# Changing a nanobody against a bacterial SPOR domain-containing protein

Target, a SPOR domain-containing protein from bacteria: MPAYNSPEGYVVGQVATIINRKLFKNCHITLPDLSSPISAIQYQGNFYSYFRYFPTLETAQRVAGRLGNNGNVVVLTQIPKGLVLWIFESEAQLAKSSPIR

Starting nanobody, numbered sequentially along the chain: QVQLVESGGGLVQAGDSLRLSCAASGRDFDLNEYGWFRQAPGKERERVASIFRRGGFTDYADSVKGRFTISRDNAKRTLYLQMNTLKPEDTAVYYCAANRRGEPWYWGQGTQVTVSS

A model of the two together, with the target as the first chain:
């Protein structure tokens, strides 16, 4: 479901939520179309794969909006020098502490 | 190791079109982002266009929107930049680039594009 601000808001359609650091956990996931695990976060039971770093919120939200127009669900996390954008992966599986072989 | 080799640069007149190609080779083709960057004399290298593994999402610098188109042929492992309505300001060395998870970027050697008035 796309995010929607209050009637006083300025955003229509999907708006990327900036997730509080305490609410997500870094992890690695596997995806059916990739040969190796990739960086991700787990938030509220869902996995989101790394997309791109952005130096400013304005640019991050602009790109997030365009990704949403393509049918993606996205979230942002904040880091000291900017933001990271993450994309929901419905087919993700947690890459546990690696199958030991 | 990904290797990127650009081709298609040259000298053209303002208003002309030109298509750059980038052949990607090597073992790691599952990259997050492919892009074209350019560097004009005395300026820093700037992003021109990107195309992402996820959904074929594309992103362009404001200065080239509507004139340039990035595309990708996965079967041929080739990235393209179609440049229409070229201007003298587009004169630069153009680099093909790729990124697995943000950093580090893999870079090609560059191809010169010169647009004369």
């Amino acid at each position: 479901m796309p995010a929607y601000n209050s009637p006083e808001g300025y955003v229509v359609g999907q708006v990327a939520t900036i997730i509080n650091r305490k609410l997500f956990k870094n992890c690695h996931i596997t995806l059916p179309d990739l040969s190796s695990p990739i960086s991700a976060i787990q938030y509220q039971g869902n996995f989101y794969s790394y997309f791109r770093y952005f130096p400013t919120l304005e640019t991050a939200q602009r790109v997030a909006g365009r990704l949403g127009n393509n049918g993606n669900v996205v979230v942002l996390t904040q880091i000291p020098k900017g933001l990271v954008l993450w994309i929901f992966e419905s087919e993700a599986q947690l890459a546990k502490s690696s199958p030991i072989r | 190791q990904v290797q990127l080799v650009e081709s298609g640069g040259g000298l053209v007149q303002a208003g002309d079109s030109l298509r750059l190609s980038c052949a990607a080779s090597g073992r790691d083709f599952d990259l997050n982002e492919y892009g074209w960057f350019r560097q004009a004399p005395g300026k820093e290298r700037e992003r021109v266009a990107s195309i992402f593994r996820r959904g074929g999402f594309t992103d362009y610098a404001d200065s080239v929107k509507g004139r340039f188109t990035i595309s990708r042929d996965n079967a041929k492992r080739t990235l393209y930049l179609q440049m229409n309505t070229l201007k003298p300001e587009d004169t630069a060395v153009y680099y093909c680039a790729a990124n697995r998870r943000g950093e580090p970027w893999y870079w090609g050697q560059g191809t010169q594009v010169t647009v004369s008035s």

All structures and effects on binding here are computed estimates, not measurements.

## Mutant 1: G102I

Is G102I, in the binder's CDR3, predicted to weaken or strengthen association with the target?

Result: It weakens it in the prediction. Isoleucine adds bulk and restricts a backbone that glycine leaves flexible, but neither design docks reliably, so contacts cannot explain the loss. The starting design remains the incumbent.

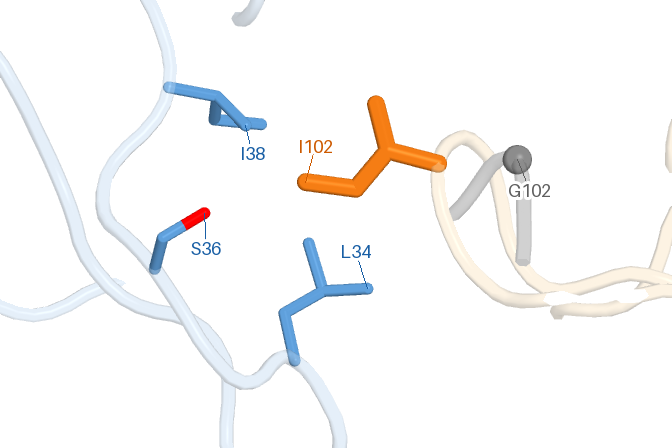
G102I near target L34, S36 and I38, with the old binder laid onto the new pose, the old side chain gray, the new orange and target residues blue. The close-ups each come from a single predicted structure, whose polar contacts are dashed; only those that persist from model to model count as bonds in the text.

## Mutant 2: E33Q

How does E33Q, in CDR1, compare with the incumbent in predicted affinity?

Result: It falls short and is dropped. Glutamine keeps glutamate's shape without its negative charge. The binder's placement is uncertain both before and after, leaving the cause open.

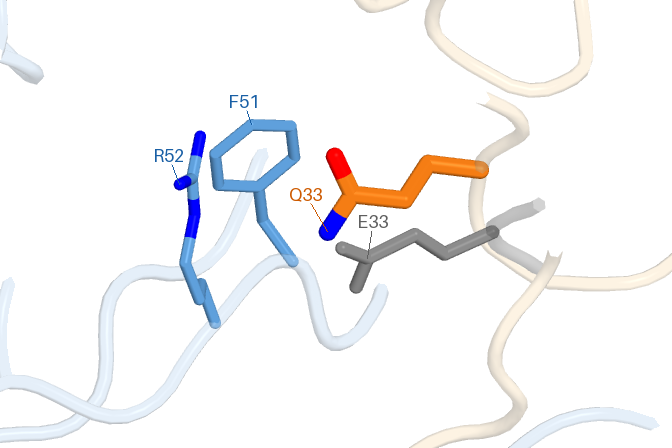
E33Q with target F51 and R52.

## Mutant 3: G55Y

Is G55Y, in CDR2, a gain or a loss for predicted binding?

Result: Seemingly a gain, and it becomes the incumbent. A defined interface now appears. Y55 hydrogen-bonds to target S49 and E89, rests against F51, N72 and I87, and bonds to N72 through its backbone. Tyrosine probably suits this mixed patch because its ring covers nonpolar surface while its hydroxyl reaches polar partners, neither of which glycine can do.

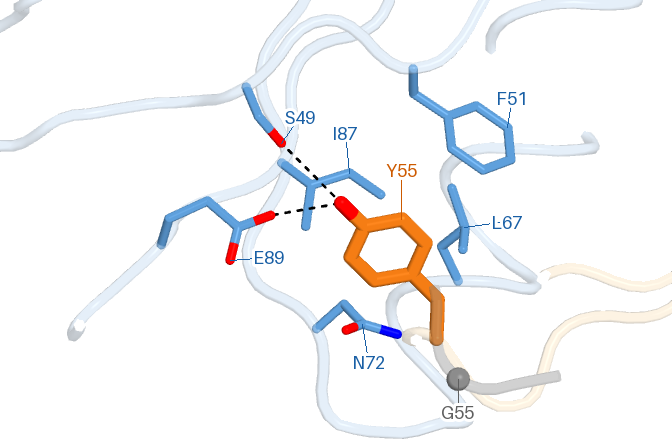
G55Y with target S49, F51, L67, N72, I87 and E89.

## Mutant 4: S50Q+D59Q+R101F

Does S50Q+D59Q+R101F loosen or tighten the modelled association?

Result: It loosens it greatly and is rejected. In the incumbent's CDR2, S50 only grazes target R52, while D59 forms salt bridges with R52 and R66. In CDR3, R101 lies against target I38 and Y50 and hydrogen-bonds to S49 and the Y50 backbone. The mutant has no dependable placement. Losing D59's charge is a plausible cause, but the changes cannot be judged separately.

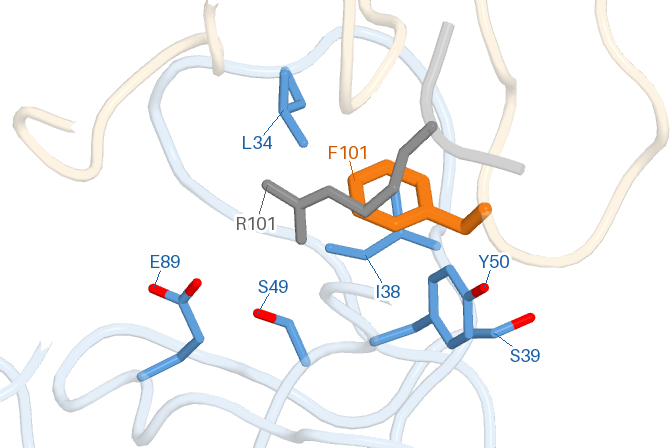
R101F with target L34, I38, S39, S49, Y50 and E89.

## Mutant 5: F52Y

How does the expected affinity of F52Y, in CDR2, compare with the incumbent's?

Result: It matches closely and is not adopted. Both rings press against target F51 and R52. Tyrosine adds hydrogen bonds to R52 and the F51 backbone, and binder D30 gains bonds to target S36. These bring no clear benefit, perhaps because polar groups must give up water to form them.

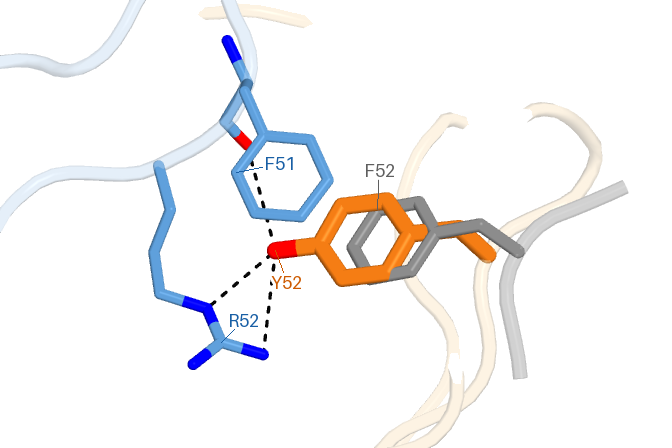
F52Y with target F51 and R52.

## Mutant 6: N32H

Would N32H, in CDR1, count as a gain or a loss for modelled binding?

Result: Seemingly neither, so the incumbent stays. Neither asparagine nor the larger histidine keeps in contact with the target, which fits a wash.

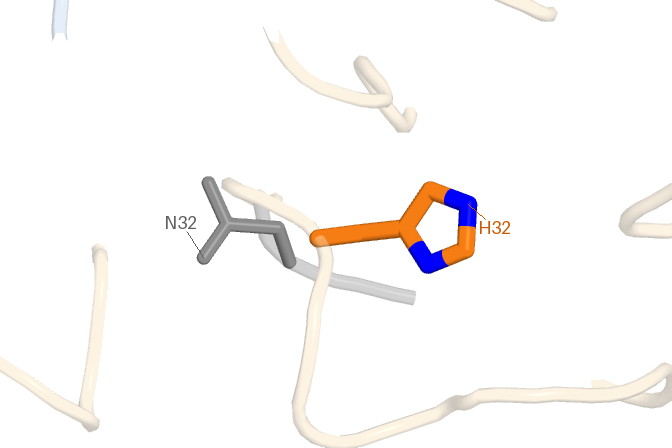
N32H, with no target residue close enough to draw.

## Mutant 7: R54L

Is R54L, in CDR2, expected to weaken or strengthen the association?

Result: It weakens it sharply in the model and is discarded. Binder R54 forms salt bridges with target D33 and E89. With leucine, which offers these acidic residues neither charge nor hydrogen bonds, the docking becomes unreliable. This lone change suggests that the charge pairing anchors the loop.

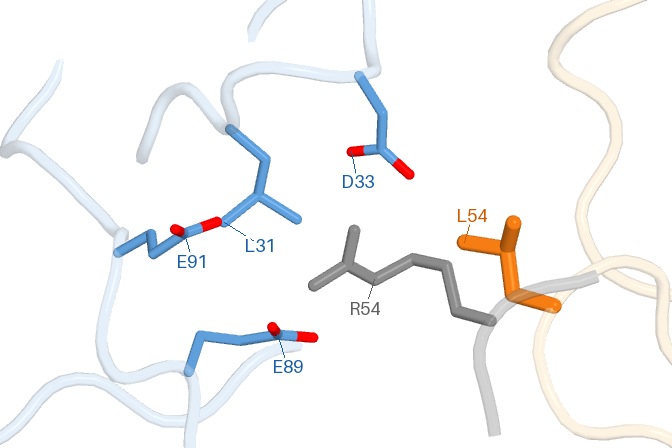
R54L with target L31, D33, E89 and E91.

## Mutant 8: F29Y+D30E+F52L

Where does F29Y+D30E+F52L stand against the incumbent in computed affinity?

Result: It falls short and is set aside. In the incumbent's CDR1, F29 brushes target S35, and D30 hydrogen-bonds to that serine's side chain and backbone. Binder F52 sits against target F51 and R52. The mutant finds no settled position. The longer glutamate may misplace its carboxylate, or leucine may replace a flat ring poorly, but neither is tested alone.

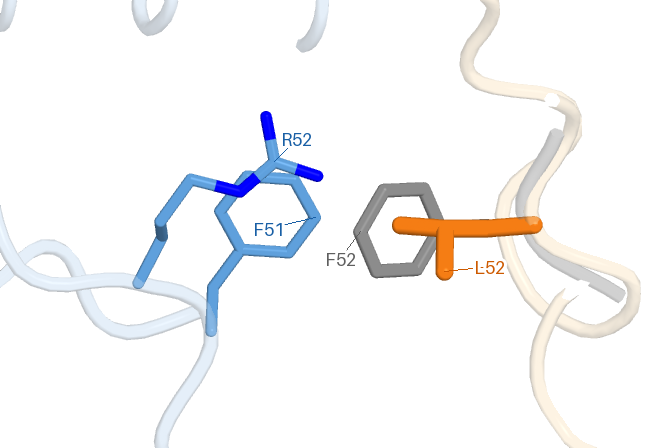
F52L with target F51 and R52.

## Mutant 9: R53P+R101D+E103L

Is R53P+R101D+E103L a predicted gain or loss for binding?

Result: Seemingly a large gain, and all three changes are carried forward. In CDR2, proline gives up R53's hydrogen bond to the target D33 backbone. In CDR3, D101 trades arginine's contacts with target I38, S49 and Y50 for packing against S39 and hydrogen bonds to its side chain and backbone. Position 103 makes no lasting contact either way.

Elsewhere, binder S50 bonds to target R52 and binder R100 to the P37 backbone, while binder G56 loses its backbone bond to N70. A short carboxylate suits the donors at S39, and proline may stiffen CDR2, but no single change can claim the credit.

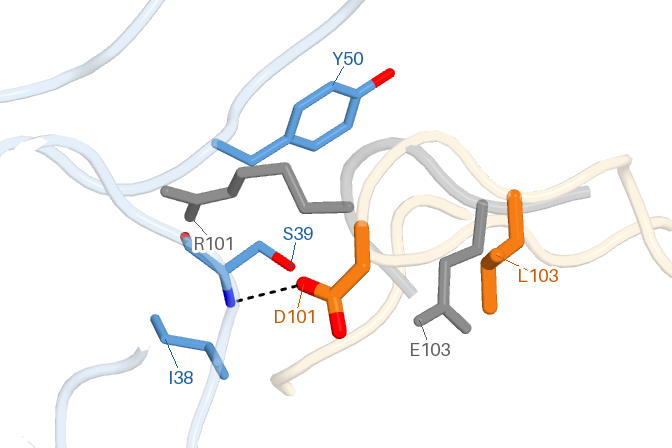
R101D+E103L with target I38, S39 and Y50, the old binder laid onto the new pose.

## Mutant 10: F52Y

On this incumbent, does F52Y weaken or strengthen the predicted association?

Result: It does neither and is not kept. Tyrosine retains phenylalanine's contact with target F51 and adds packing and a hydrogen bond with R52, which the binder's framework R47 also comes to touch. However, hydrogen bonds from binder S50 to R52 and from binder D101 to S39 disappear, so gains and losses may cancel.

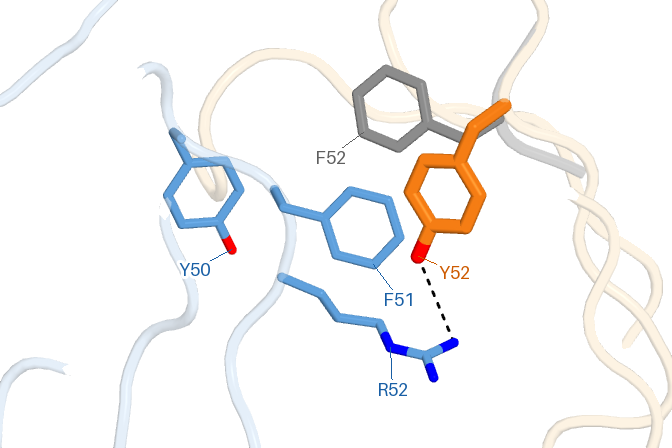
F52Y with target Y50, F51 and R52.

## Mutant 11: N32H

How does N32H compare with the present incumbent in modelled affinity?

Result: It outperforms it and takes its place. Neither residue at this CDR1 position touches the target consistently, so the contacts do not explain the gain. The same change was neutral earlier, which suggests that its effect depends on the rest of the binder.

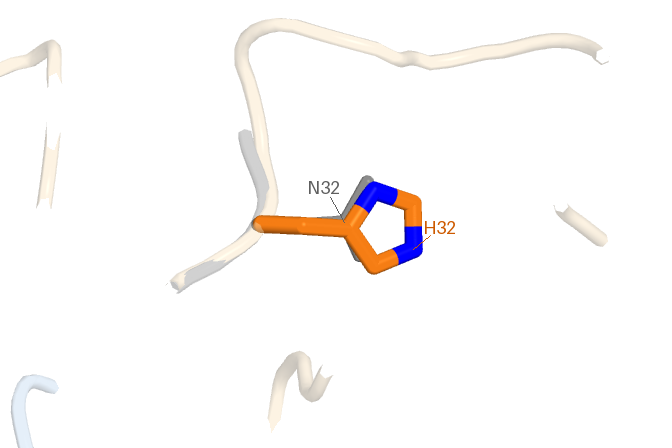
N32H, with no target residue near enough to be shown.

## Mutant 12: D28E+Y55S+D59G

Does D28E+Y55S+D59G amount to a gain or a loss in computed binding?

Result: Seemingly a heavy loss, and the incumbent stands. There, D28 in CDR1 hydrogen-bonds to target S36, Y55 bonds to S49 and E89 while covering F51 and I87, and D59 pairs with R52 and R66. The mutant cannot be placed with confidence. Serine lacks tyrosine's reach and glycine has no charge, so either could be responsible, as could the longer acid at 28.

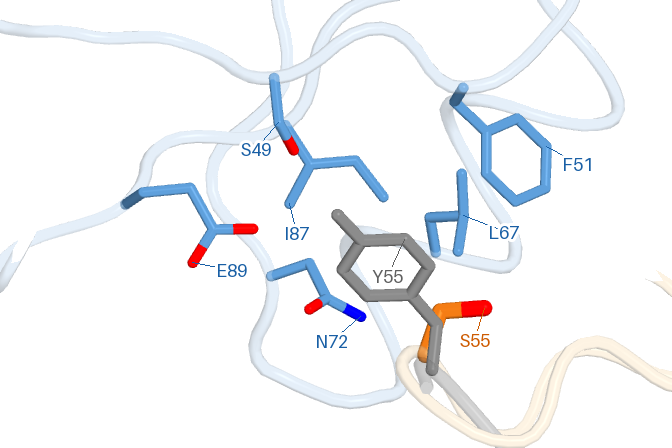
Y55S with target S49, F51, L67, N72, I87 and E89.

## Mutant 13: R100Y

Is R100Y, in CDR3, predicted to loosen or tighten the association?

Result: It loosens it in the prediction and is dropped. Tyrosine keeps arginine's hydrogen bond to the target P37 backbone and adds packing against target S36, I38 and R101. The contacts do not account for the loss, a reminder that touching more surface need not help.

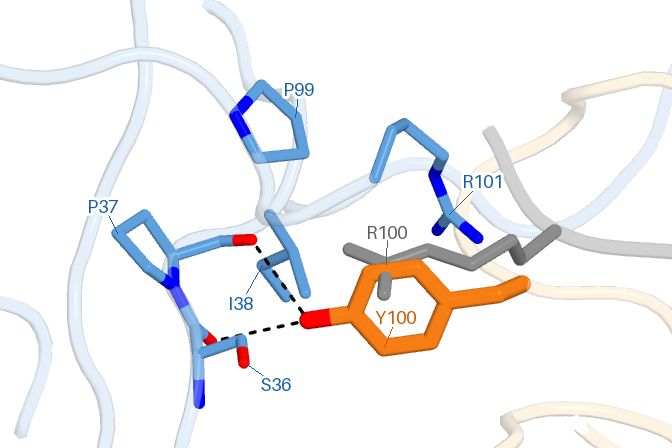
R100Y with target S36, P37, I38, P99 and R101.

## Mutant 14: F52Y

With H32 in place, how does F52Y compare with the incumbent in predicted affinity?

Result: It outperforms it and is adopted. The ring stays against target F51, and the hydroxyl allows a hydrogen bond to R52. Binder R54 gains packing against target L34, and framework D62 gains a salt bridge with target R62. Target R52 meanwhile loses its salt bridge with binder E33 and its bond to S50. Tyrosine also bonded to R52 in both neutral attempts, so the benefit probably involves the wider rearrangement.

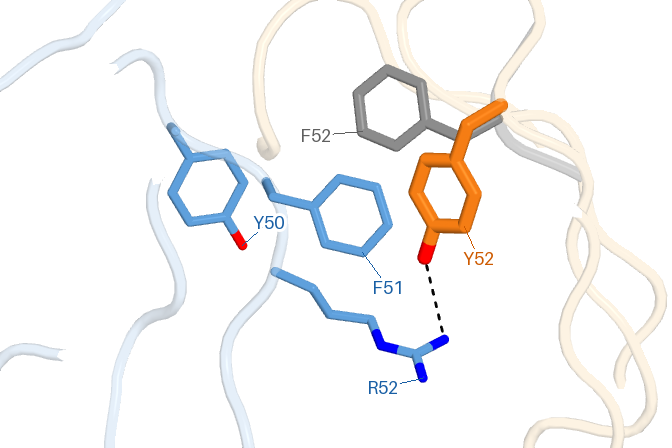
F52Y with target Y50, F51 and R52.

## Mutant 15: F57A

Is F57A, in CDR2, a gain or a loss for expected binding?

Result: Seemingly a large loss, and it is rejected. Binder F57 nestles against target F51 and the helix residues V63, R66 and L67. With alanine, the binder no longer docks convincingly. A methyl group is probably too small to cover this largely hydrophobic patch.

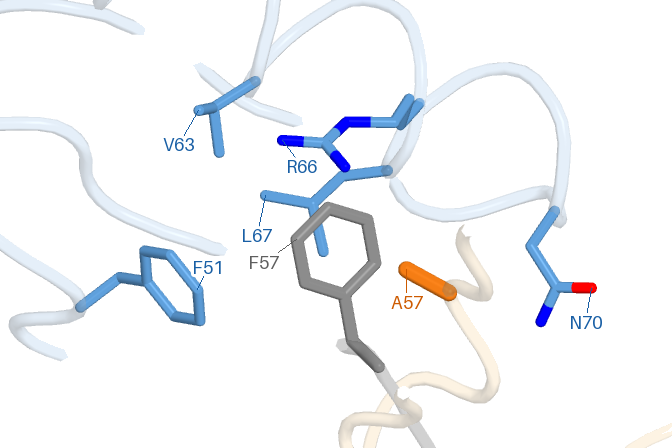
F57A with target F51, V63, R66, L67 and N70.

## Mutant 16: F29Y+Y52H+T58I

Does F29Y+Y52H+T58I weaken or strengthen the computed association?

Result: It weakens it and is not kept. Binder position 29 loses its faint touch on target S35. H52 still meets target F51 but lacks tyrosine's bond to R52, which instead engages binder E33 and S50. In CDR2, I58 preserves threonine's backbone bond to target R66.

Binder D30 also loses its packing against target L34, and H32 loses the packing against Y50 and bond to the F51 backbone that it makes in this incumbent. Loosening of CDR1 may contribute, though no change is isolated.

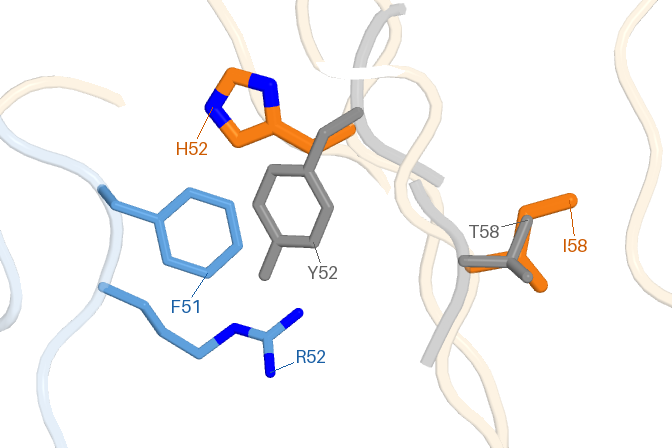
Y52H+T58I with target F51 and R52.

## The overall best design

Mutant 14 is the best, carrying N32H+F52Y+R53P+G55Y+R101D+E103L. It has a confidently modelled interface and is predicted to bind far better than the start.

Its sequence: QVQLVESGGGLVQAGDSLRLSCAASGRDFDLHEYGWFRQAPGKERERVASIYPRYGFTDYADSVKGRFTISRDNAKRTLYLQMNTLKPEDTAVYYCAANRDGLPWYWGQGTQVTVSS

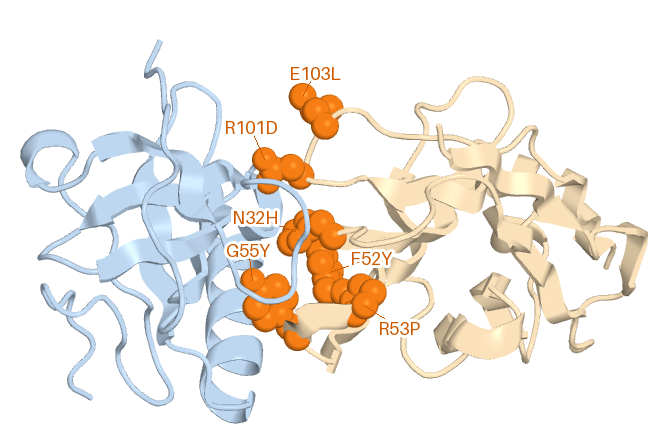
The whole final complex, target pale blue and binder pale orange, with side chains that differ from the start as orange spheres.

## What this target wants from a binder

The predictions favor an interface centred on CDR2, with aromatic side chains around target F51. Binder position 57 wants a large hydrophobic ring facing the helix, and 55 wants tyrosine, which also reaches target S49 and E89. Tyrosine at 52 and histidine at 32 join this cluster, although each helps only in some backgrounds.

Around the rings, the models favor complementary charges: binder R54 against target D33 and E89, D59 against R52 and R66, and D62 against R62. Binder aspartates at 30 and 101 bond to target S35 and S39, and arginine is preferred over tyrosine at binder 100. The support for these aspartates comes from contacts and combined changes, so it is less direct.

The predictions argue most clearly against making binder 54 nonpolar or shrinking 57. Combinations that remove the charge at 59 or the ring at 55 also fare badly, and extra contacts alone are no assurance of better predicted binding.